# Fitting a minibinder to the helical face of a DsrE family protein

How does a small protein grip a surface where greasy and polar side chains lie side by side? Covering hydrocarbon is generally favorable, but a polar group stripped of its water needs a new partner. Our target, a bacterial DsrE family protein, poses this problem with a largely helical site that mixes alanine, valine, leucine and methionine with glutamine, glutamate, histidine and lysine.

Target sequence: MRKVAVVVLAGTETHEGLGRLVNALMLAQELKGAGDEVRIVFDGAGTQGLAALSDPAHKTHAVLLAVKDKILGACAYCARAFGVKETLEARGFPFLSEYRDHPSLRGLLEEGYQLITF

Starting binder sequence: MTYREFLEEMLLKLLEVAESGGSEEKKQRAADLVEENVNSSDPRIKVLAETLKELIEEGYSVESMANYVQINAVMQYGRDEELQEIYDKIMAQ

Modelled complex:
């Protein structure tokens, strides 16, 4: 059984970023389907990526929907910095702020998660 | 059924929906295939079927469902000409 934290740093402003974002979510879907322990963290530009894909009109929305139950949260600091805090709040996503208003990735390592960044 | 067979059958059912202009009978056949697979022993099929069931319940378009199926097909098999052809026909409607 795997224990993986998928850390999404990519947003949708570039084609490369969208590709990274989709690949991250597809890994989460694979891990979920295998019965592994998976959590998803949206950090940096990934907070913008979550806001974009959480819109039901987004063409890749279903990829996010497939793994929405594995979302740990979005970086509180970065959600503000990327201007998506209100959107994410309205859509019910939790914020992570354990380390100076950012997620504690070290805390995830201490819990035994492998970290894979996209 | 294998994962590839599920992907293909799902695209074919969605093609029937698209070609019929959204016939309720064809929509029900697609929904039946989804419901038959939500408890599949193949975890890939199970996750896809569960997600497709939610898309159907929320009223998503046949194009949205086909796009989701095809993303999964490409991630598993790359460019599969038979699956791509069915997908392209759906999107051309």
């Amino acid at each position: 059984m795997r224990k993986v934290a998928v850390v999404v740093l990519a947003g949708t402003e570039t084609h490369e970023g969208l590709g990274r974002l989709v690949n991250a979510l597809m890994l989460a879907q694979e891990l979920k389907g295998a019965g592994d322990e998976v959590r998803i963290v949206f950090d940096g530009a990934g907070t913008q990526g979550l806001a974009a894909l959480s819109d039901p009109a987004h063409k890749t929305h279903a990829v996010l929907l497939a793994v929405k139950d594995k979302i740990l949260g979005a970086c509180a600091y970065c959600a503000r910095a990327f201007g998506v805090k209100e959107t994410l709040e309205a859509r019910g996503f939790p914020f992570l702020s354990e380390y100076r208003d950012h997620p504690s990735l070290r805390g995830l390592l201490e819990e035994g998660y492998q970290l894979i960044t996209f | 059924m294998t994962y590839r067979e599920f992907l293909e059958e799902m695209l074919l059912k969605l093609l029937e929906v698209a070609e019929s202009g959204g016939s309720e009978e064809k929509k029900q056949r697609a929904a039946d295939l989804v419901e038959e697979n939500v408890n599949s022993s193949d975890p890939r099929i199970k996750v896809l079927a569960e997600t497709l069931k939610e898309l159907i319940e929320e009223g998503y378009s046949v194009e949205s469902m086909a796009n989701y199926v095809q993303i999964n097909a490409v991630m598993q098999y790359g460019r599969d000409e038979e699956l791509q052809e069915i997908y392209d026909k759906i999107m051309a409607q």

The binder has 93 residues and meets the target mainly through its third and fourth helices. We follow a ranked series of variants, each made from the running best and compared with it. Every structure here is computed, and every effect on binding is a judgment drawn from a model's rating of the interface, with nothing measured.

## Round 1: N72I

Binder N72, on helix 4, forms a hydrogen bond with target Q29. Is N72I deleterious to binding?

Yes, it is predicted to be, and the starting design remains the running best. The variant cannot be placed reliably on the target. Isoleucine has no amide to offer, so it may leave the target's glutamine short of a partner.

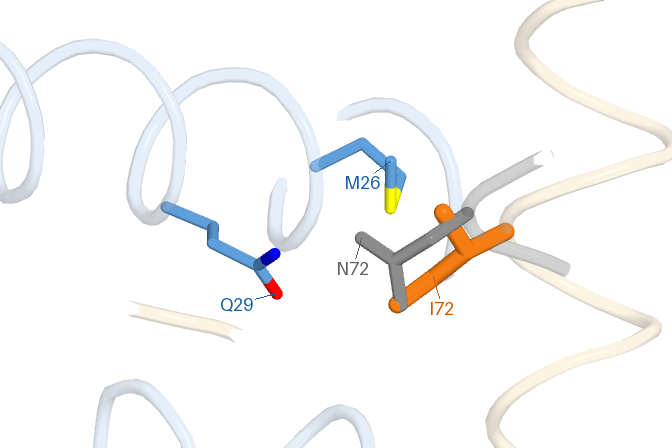
N72I beside target M26 and Q29, with the old side chain in gray, the new one in orange and target residues in blue. These views use one predicted model apiece and draw its polar contacts as dashes; some don't hold up in repeat predictions, and the text doesn't count them.

## Round 2: I71W

Next door, binder I71 rests against target V63. Would you say I71W pushes affinity up or down?

Far down, in the prediction, so isoleucine stays. No trustworthy arrangement of the complex emerges. Both residues are hydrophobic, which suggests that tryptophan's broad rings are simply too large for the space.

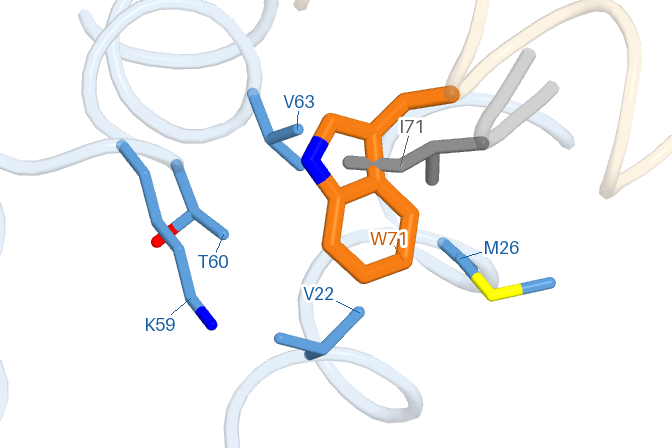
I71W among target V22, M26, K59, T60 and V63.

## Round 3: Y68F

Binder Y68, on helix 4, covers target A62, V63 and A66 and hydrogen-bonds to target Q29. Could Y68F weaken the interaction?

Unlikely; it is expected to strengthen it, and the variant becomes the running best. Phenylalanine keeps the nonpolar contacts without the hydrogen bond. Elsewhere, binder E54 leaves target L65, and binder N67 loses its hydrogen bond to the backbone of target K59. The ring appears sufficient in this setting, though these losses do not explain the gain.

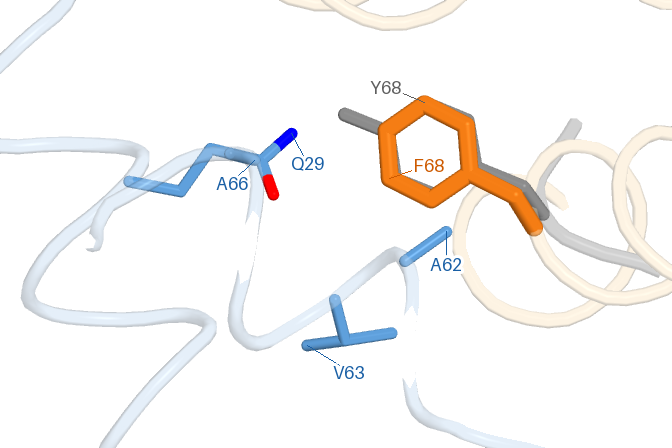
Y68F with target Q29, A62, V63 and A66.

## Round 4: Y60M + F68K + M75G

Binder Y60, in the loop between helices 3 and 4, touches target P56 and H61 and hydrogen-bonds to the latter. On helix 4, F68 covers target A62, V63 and A66, while M75 meets target M26. What does Y60M + F68K + M75G do to affinity?

It sharply reduces predicted affinity, and none of the edits is kept. The model finds no dependable placement. Lysine brings charge to a nonpolar patch, and glycine removes a side chain while loosening a helix. Either could hurt, but we cannot apportion blame among simultaneous edits.

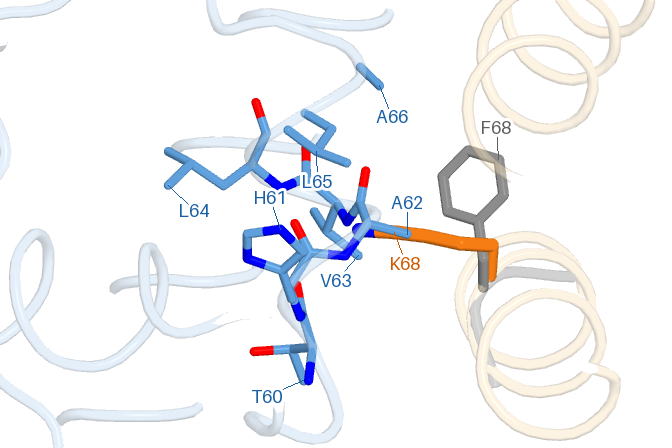
F68K near target residues T60 through A66, with the variant laid onto the earlier design's pose.

## Round 5: F68P

Binder F68 still lies across target A62, V63 and A66. Is F68P harmful to binding?

Yes, severely so by computation, and phenylalanine stays. The binder adopts a different pose, in which P68 only grazes the target's D69 and I71. Proline lacks both the aromatic face and the backbone NH that a helix uses for hydrogen bonding, so it probably disturbs the contact and its support together.

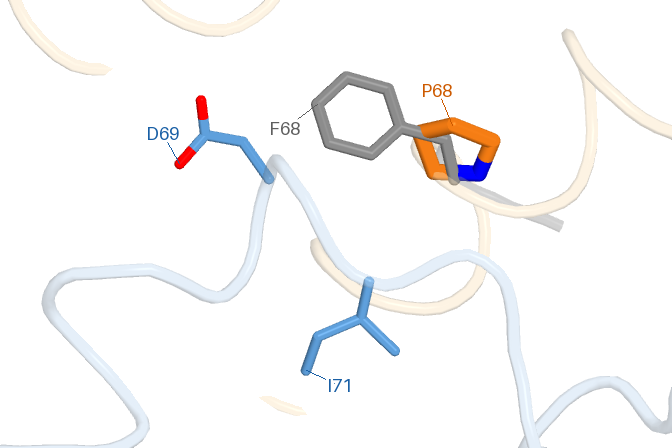
F68P near target D69 and I71, with the old binder laid onto the new pose.

## Round 6: P43G

Binder P43, on helix 3, sits against target G33. Which way do you expect P43G to move affinity?

Up, by a large predicted margin, and the edit joins the running best. G43 hardly reaches target G33, but binder V47 now meets target K32, and binder N67 regains its bond to the backbone of target K59. Removing the rigid ring may let the helices settle more comfortably, with the benefit appearing away from the edited residue.

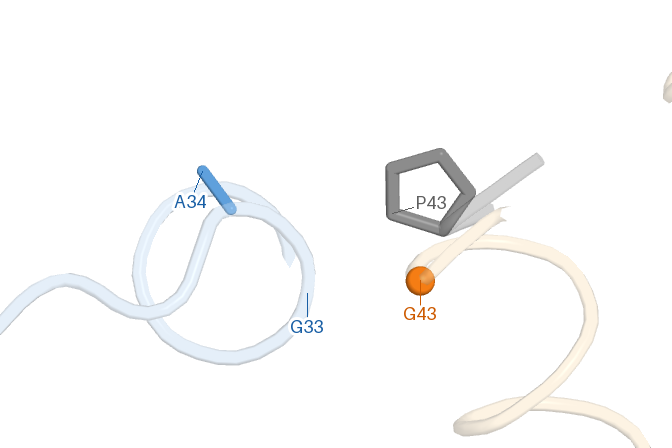
P43G beside target G33 and A34.

## Round 7: M75Y

Binder M75, on helix 4, leans on target M26. Could M75Y loosen the binder's hold?

Unlikely; the modelled interaction is stronger, and we carry the edit forward. Tyrosine keeps the contact with target M26, extends along target E30 and hydrogen-bonds to it. The gain could come from the broader ring, the hydroxyl or both, and this round alone cannot separate them.

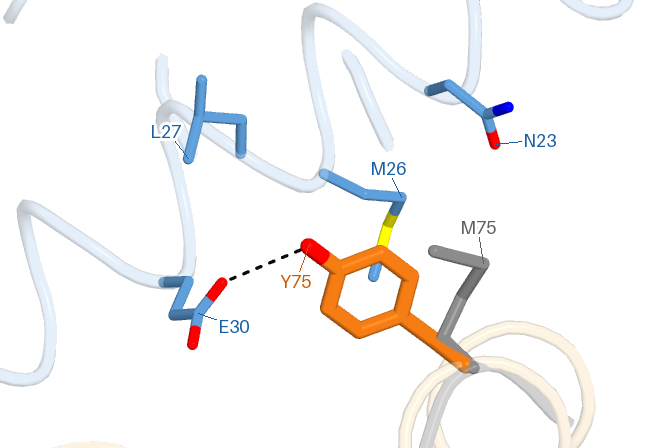
M75Y with target N23, M26, L27 and E30.

## Round 8: Y60T

In the running best, the binder's loop residue Y60 touches target H61 and hydrogen-bonds to it. A basic question: what does Y60T do to affinity?

It leaves predicted affinity about where it is, and the running best stands. Threonine makes no consistent target contact, while binder T51, E54 and L55 all gain contact with target L65. Either the loop contact contributes little, or the new packing along helix 3 makes up for it.

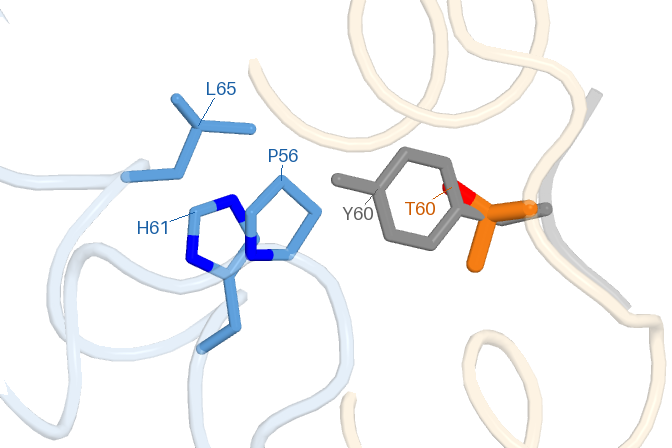
Y60T near target P56, H61 and L65.

## Round 9: Y75F

Binder Y75 lies against target M26 and E30, with a hydrogen bond to the glutamate. Is Y75F, which removes the hydroxyl, deleterious?

No, it is computed to be roughly neutral, and the running best keeps tyrosine. Phenylalanine contacts target N23 and M26 and gives up E30. This suggests that tyrosine's advantage over methionine owes more to the aromatic ring than to the hydrogen bond.

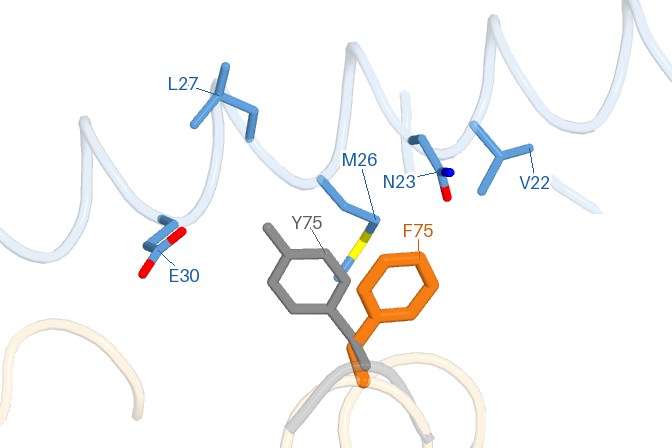
Y75F with target V22, N23, M26, L27 and E30.

## Round 10: F68E

We return to binder F68 and its patch of target A62, V63 and A66. In your opinion, does F68E send affinity up or down?

Steeply down, the model says, and the edit is dropped. No reliable complex is predicted. A carboxylate is costly to pull out of water, and the alanine and valine side chains presumably offer nothing to repay that cost.

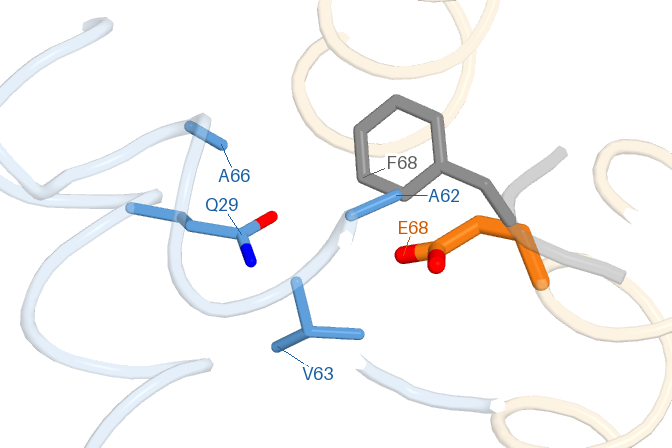
F68E with target Q29, A62, V63 and A66.

## Round 11: T51N

Binder T51, on helix 3, nestles against target A66. Could T51N weaken the interaction?

Yes, it is predicted to weaken it greatly, so threonine stays. The binder's position on the target becomes uncertain. Asparagine trades threonine's compact branch, with its methyl group, for a longer polar amide that probably suits this nonpolar spot poorly.

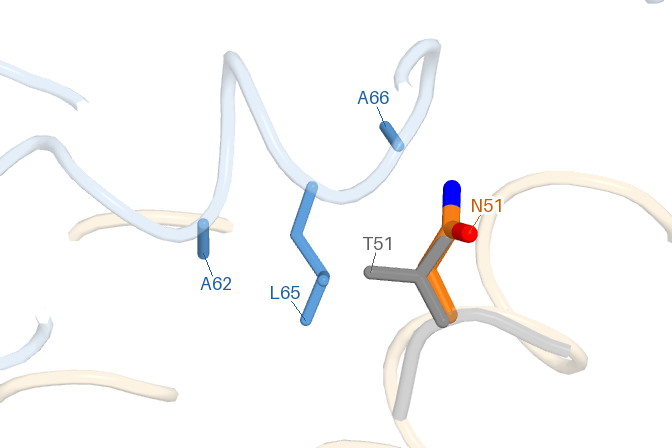
T51N facing target A62, L65 and A66.

## Round 12: T51L

Stay with binder T51 and its contact with target A66. What does T51L, a larger and fully nonpolar replacement, do to affinity?

It reduces computed affinity a great deal and is set aside. Leucine reaches target A62, L65 and A66, but binder L55 loses touch with target A62. The added bulk may prop the helices apart, so touching more residues need not mean fitting better.

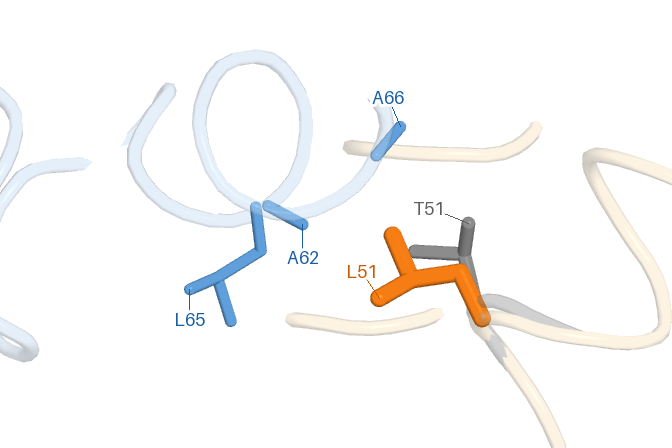
T51L facing target A62, L65 and A66.

## Round 13: R44Q + V47H + Y75R

On binder helix 3, R44 just brushes target G33, and V47 contacts target Q29 and K32. Binder Y75 covers target M26 and E30 and bonds to the latter. Is R44Q + V47H + Y75R detrimental to binding?

Yes, the prediction is far worse, and the running best is unchanged. The model settles on no convincing pose. Histidine may crowd the valine's site, and arginine may be a poor substitute for an aromatic ring despite the nearby glutamate, but neither edit is tested alone.

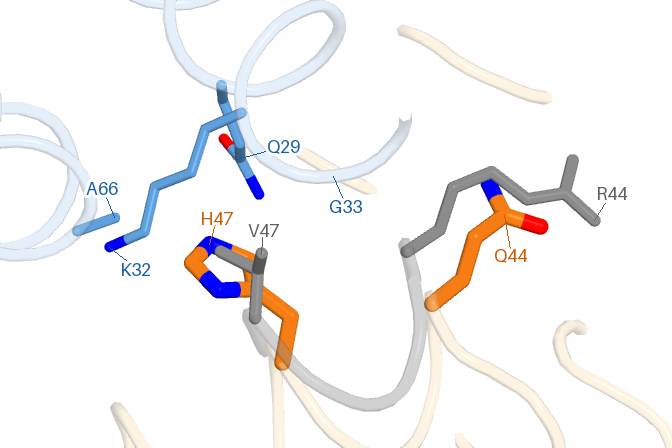
V47H and R44Q with target Q29, K32, G33 and A66.

## Round 14: T51M

Binder T51 remains against target A66. Does T51M, with its long, flexible side chain, push affinity up or down?

Well down, by prediction, and threonine is retained. Methionine touches target L65 and A66, while the salt bridge from binder E54 to target K68 disappears. Asparagine, leucine and methionine all reach farther than threonine and lack its branch at the beta carbon, so size and shape are the likeliest common problem.

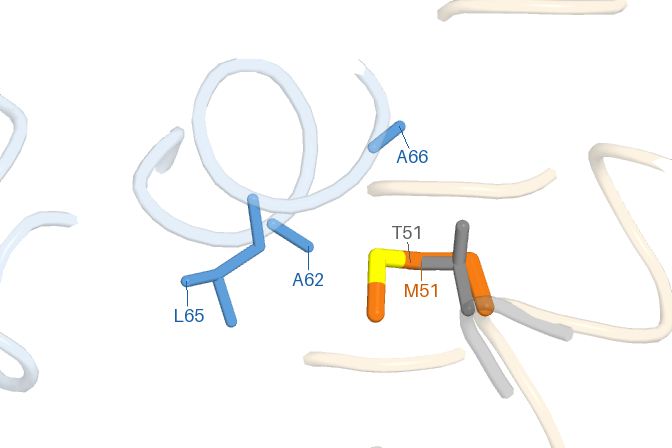
T51M facing target A62, L65 and A66.

## Round 15: L48V + Y60A + F68Y

Binder L48, on helix 3, only skims target Q29. Binder Y60 touches and hydrogen-bonds to target H61, and binder F68 covers target A62, V63 and A66. Could L48V + Y60A + F68Y weaken the interaction?

Unlikely; it is predicted to strengthen it, and all three edits enter the running best. V48 still only skims target Q29, and A60 has no lasting contact. Y68 bonds to target Q29 again and lies over target A62 and V63. Binder T51 gains target A62, and binder E54 and L55 gain target L65, although E54 loses its salt bridge to target K68.

Closer seating of helix 3 may account for the improvement, but no single edit can claim it. Since phenylalanine beats tyrosine in round 3, the hydroxyl's value may depend on its surroundings, or the other edits may outweigh its cost.

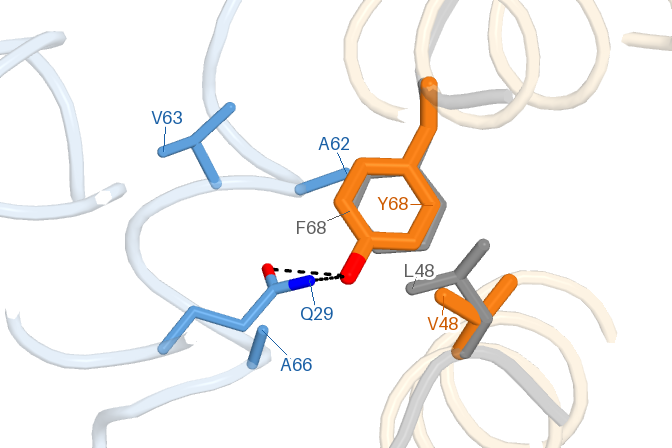
F68Y and L48V with target Q29, A62, V63 and A66.

## Round 16: E54V

Binder E54, on helix 3, now lies alongside target L65. Forgive a simple question, but what does E54V do to affinity?

It leaves modelled affinity essentially alone, so glutamate stays. Valine touches target L65 too. The contact may need only a little hydrocarbon, which either side chain can supply.

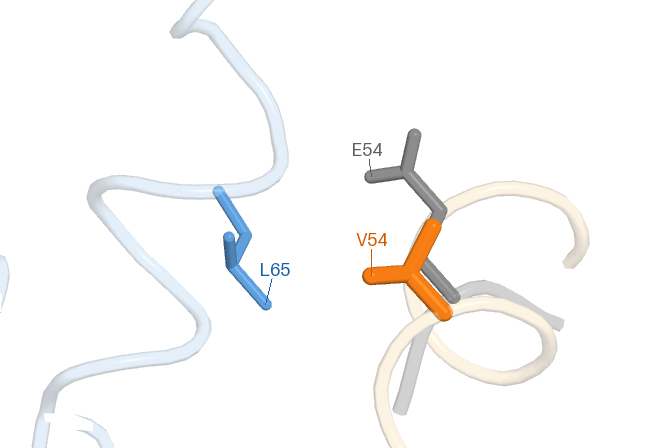
E54V beside target L65.

## Round 17: Y68I

Binder Y68 bonds to target Q29 and covers target A62 and V63. Is Y68I damaging to binding?

Yes, the expected loss is large, and tyrosine stays. Isoleucine still meets target A62 and V63, but the bond to Q29 is gone, as is that from binder N67 to the backbone of target K59. The phenylalanine variant of round 3 lacks those same bonds and fares well, so the missing flat ring is the more plausible cause.

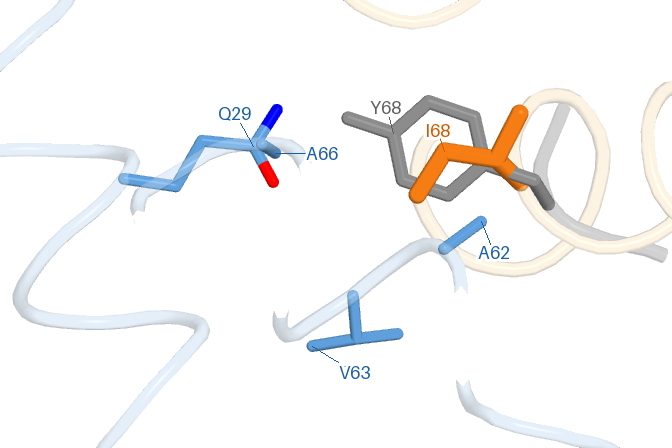
Y68I with target Q29, A62, V63 and A66.

## Round 18: E50V

Binder E50, on helix 3, makes only glancing contact with target K32. Would you expect E50V to raise or lower affinity?

Neither, it seems from the prediction, and the edit is not adopted. Valine has no persistent contact with the target. This position probably lies too near the rim for the exchange to matter.

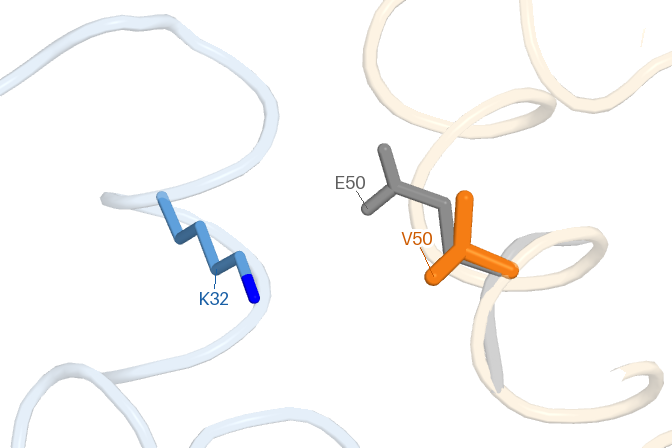
E50V near target K32.

## Round 19: L55T

Binder L55, on helix 3, rests on target A62 and L65. Could L55T weaken the interaction?

Unlikely; predicted binding stays similar, and the running best keeps leucine. Threonine holds on to target A62 but no longer reaches L65. That extra reach appears dispensable here.

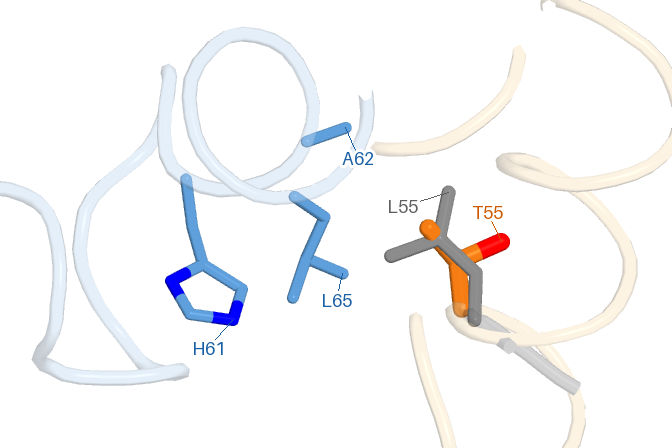
L55T with target H61, A62 and L65.

## The overall best: P43G + L48V + Y60A + M75Y

The design from round 15 finishes on top, with a confidently predicted interface that ranks far above the start. Binder position 68 has returned to its original tyrosine.

Final binder sequence: MTYREFLEEMLLKLLEVAESGGSEEKKQRAADLVEENVNSSDGRIKVVAETLKELIEEGASVESMANYVQINAVYQYGRDEELQEIYDKIMAQ

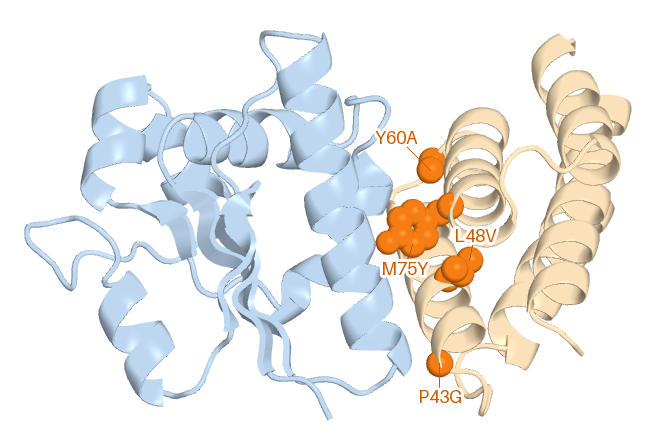
The whole final complex, with the target in pale blue, the binder in pale orange and side chains that differ from the start as orange spheres.

## What does this target want from a binder?

On binder helix 4, the predictions favor an aromatic ring at position 68, over target A62 and V63, and another at 75, against target M26. Tyrosine or phenylalanine serves at either. Between them, they favor isoleucine over tryptophan at 71, which ends up touching target M26 and V63, and asparagine over isoleucine at 72, as a partner for target Q29.

On binder helix 3, they favor glycine over proline at 43 and a compact threonine at 51, facing target A62, L65 and A66. The final model also has binder V47 against target Q29 and K32, with hydrogen bonds from binder E58 to target H61 and from helix 4's N67 to the backbone of target K59, though no round isolates their worth. Binder positions 50, 54, 55 and 60 tolerate the single replacements tried.

The predictions argue against glutamate, proline or isoleucine at binder position 68, longer side chains at 51, great bulk at 71 and loss of the amide at 72. What they favor overall is flat rings over the target's nonpolar patches, a polar partner for its glutamine, and small side chains where the helices appear to come close.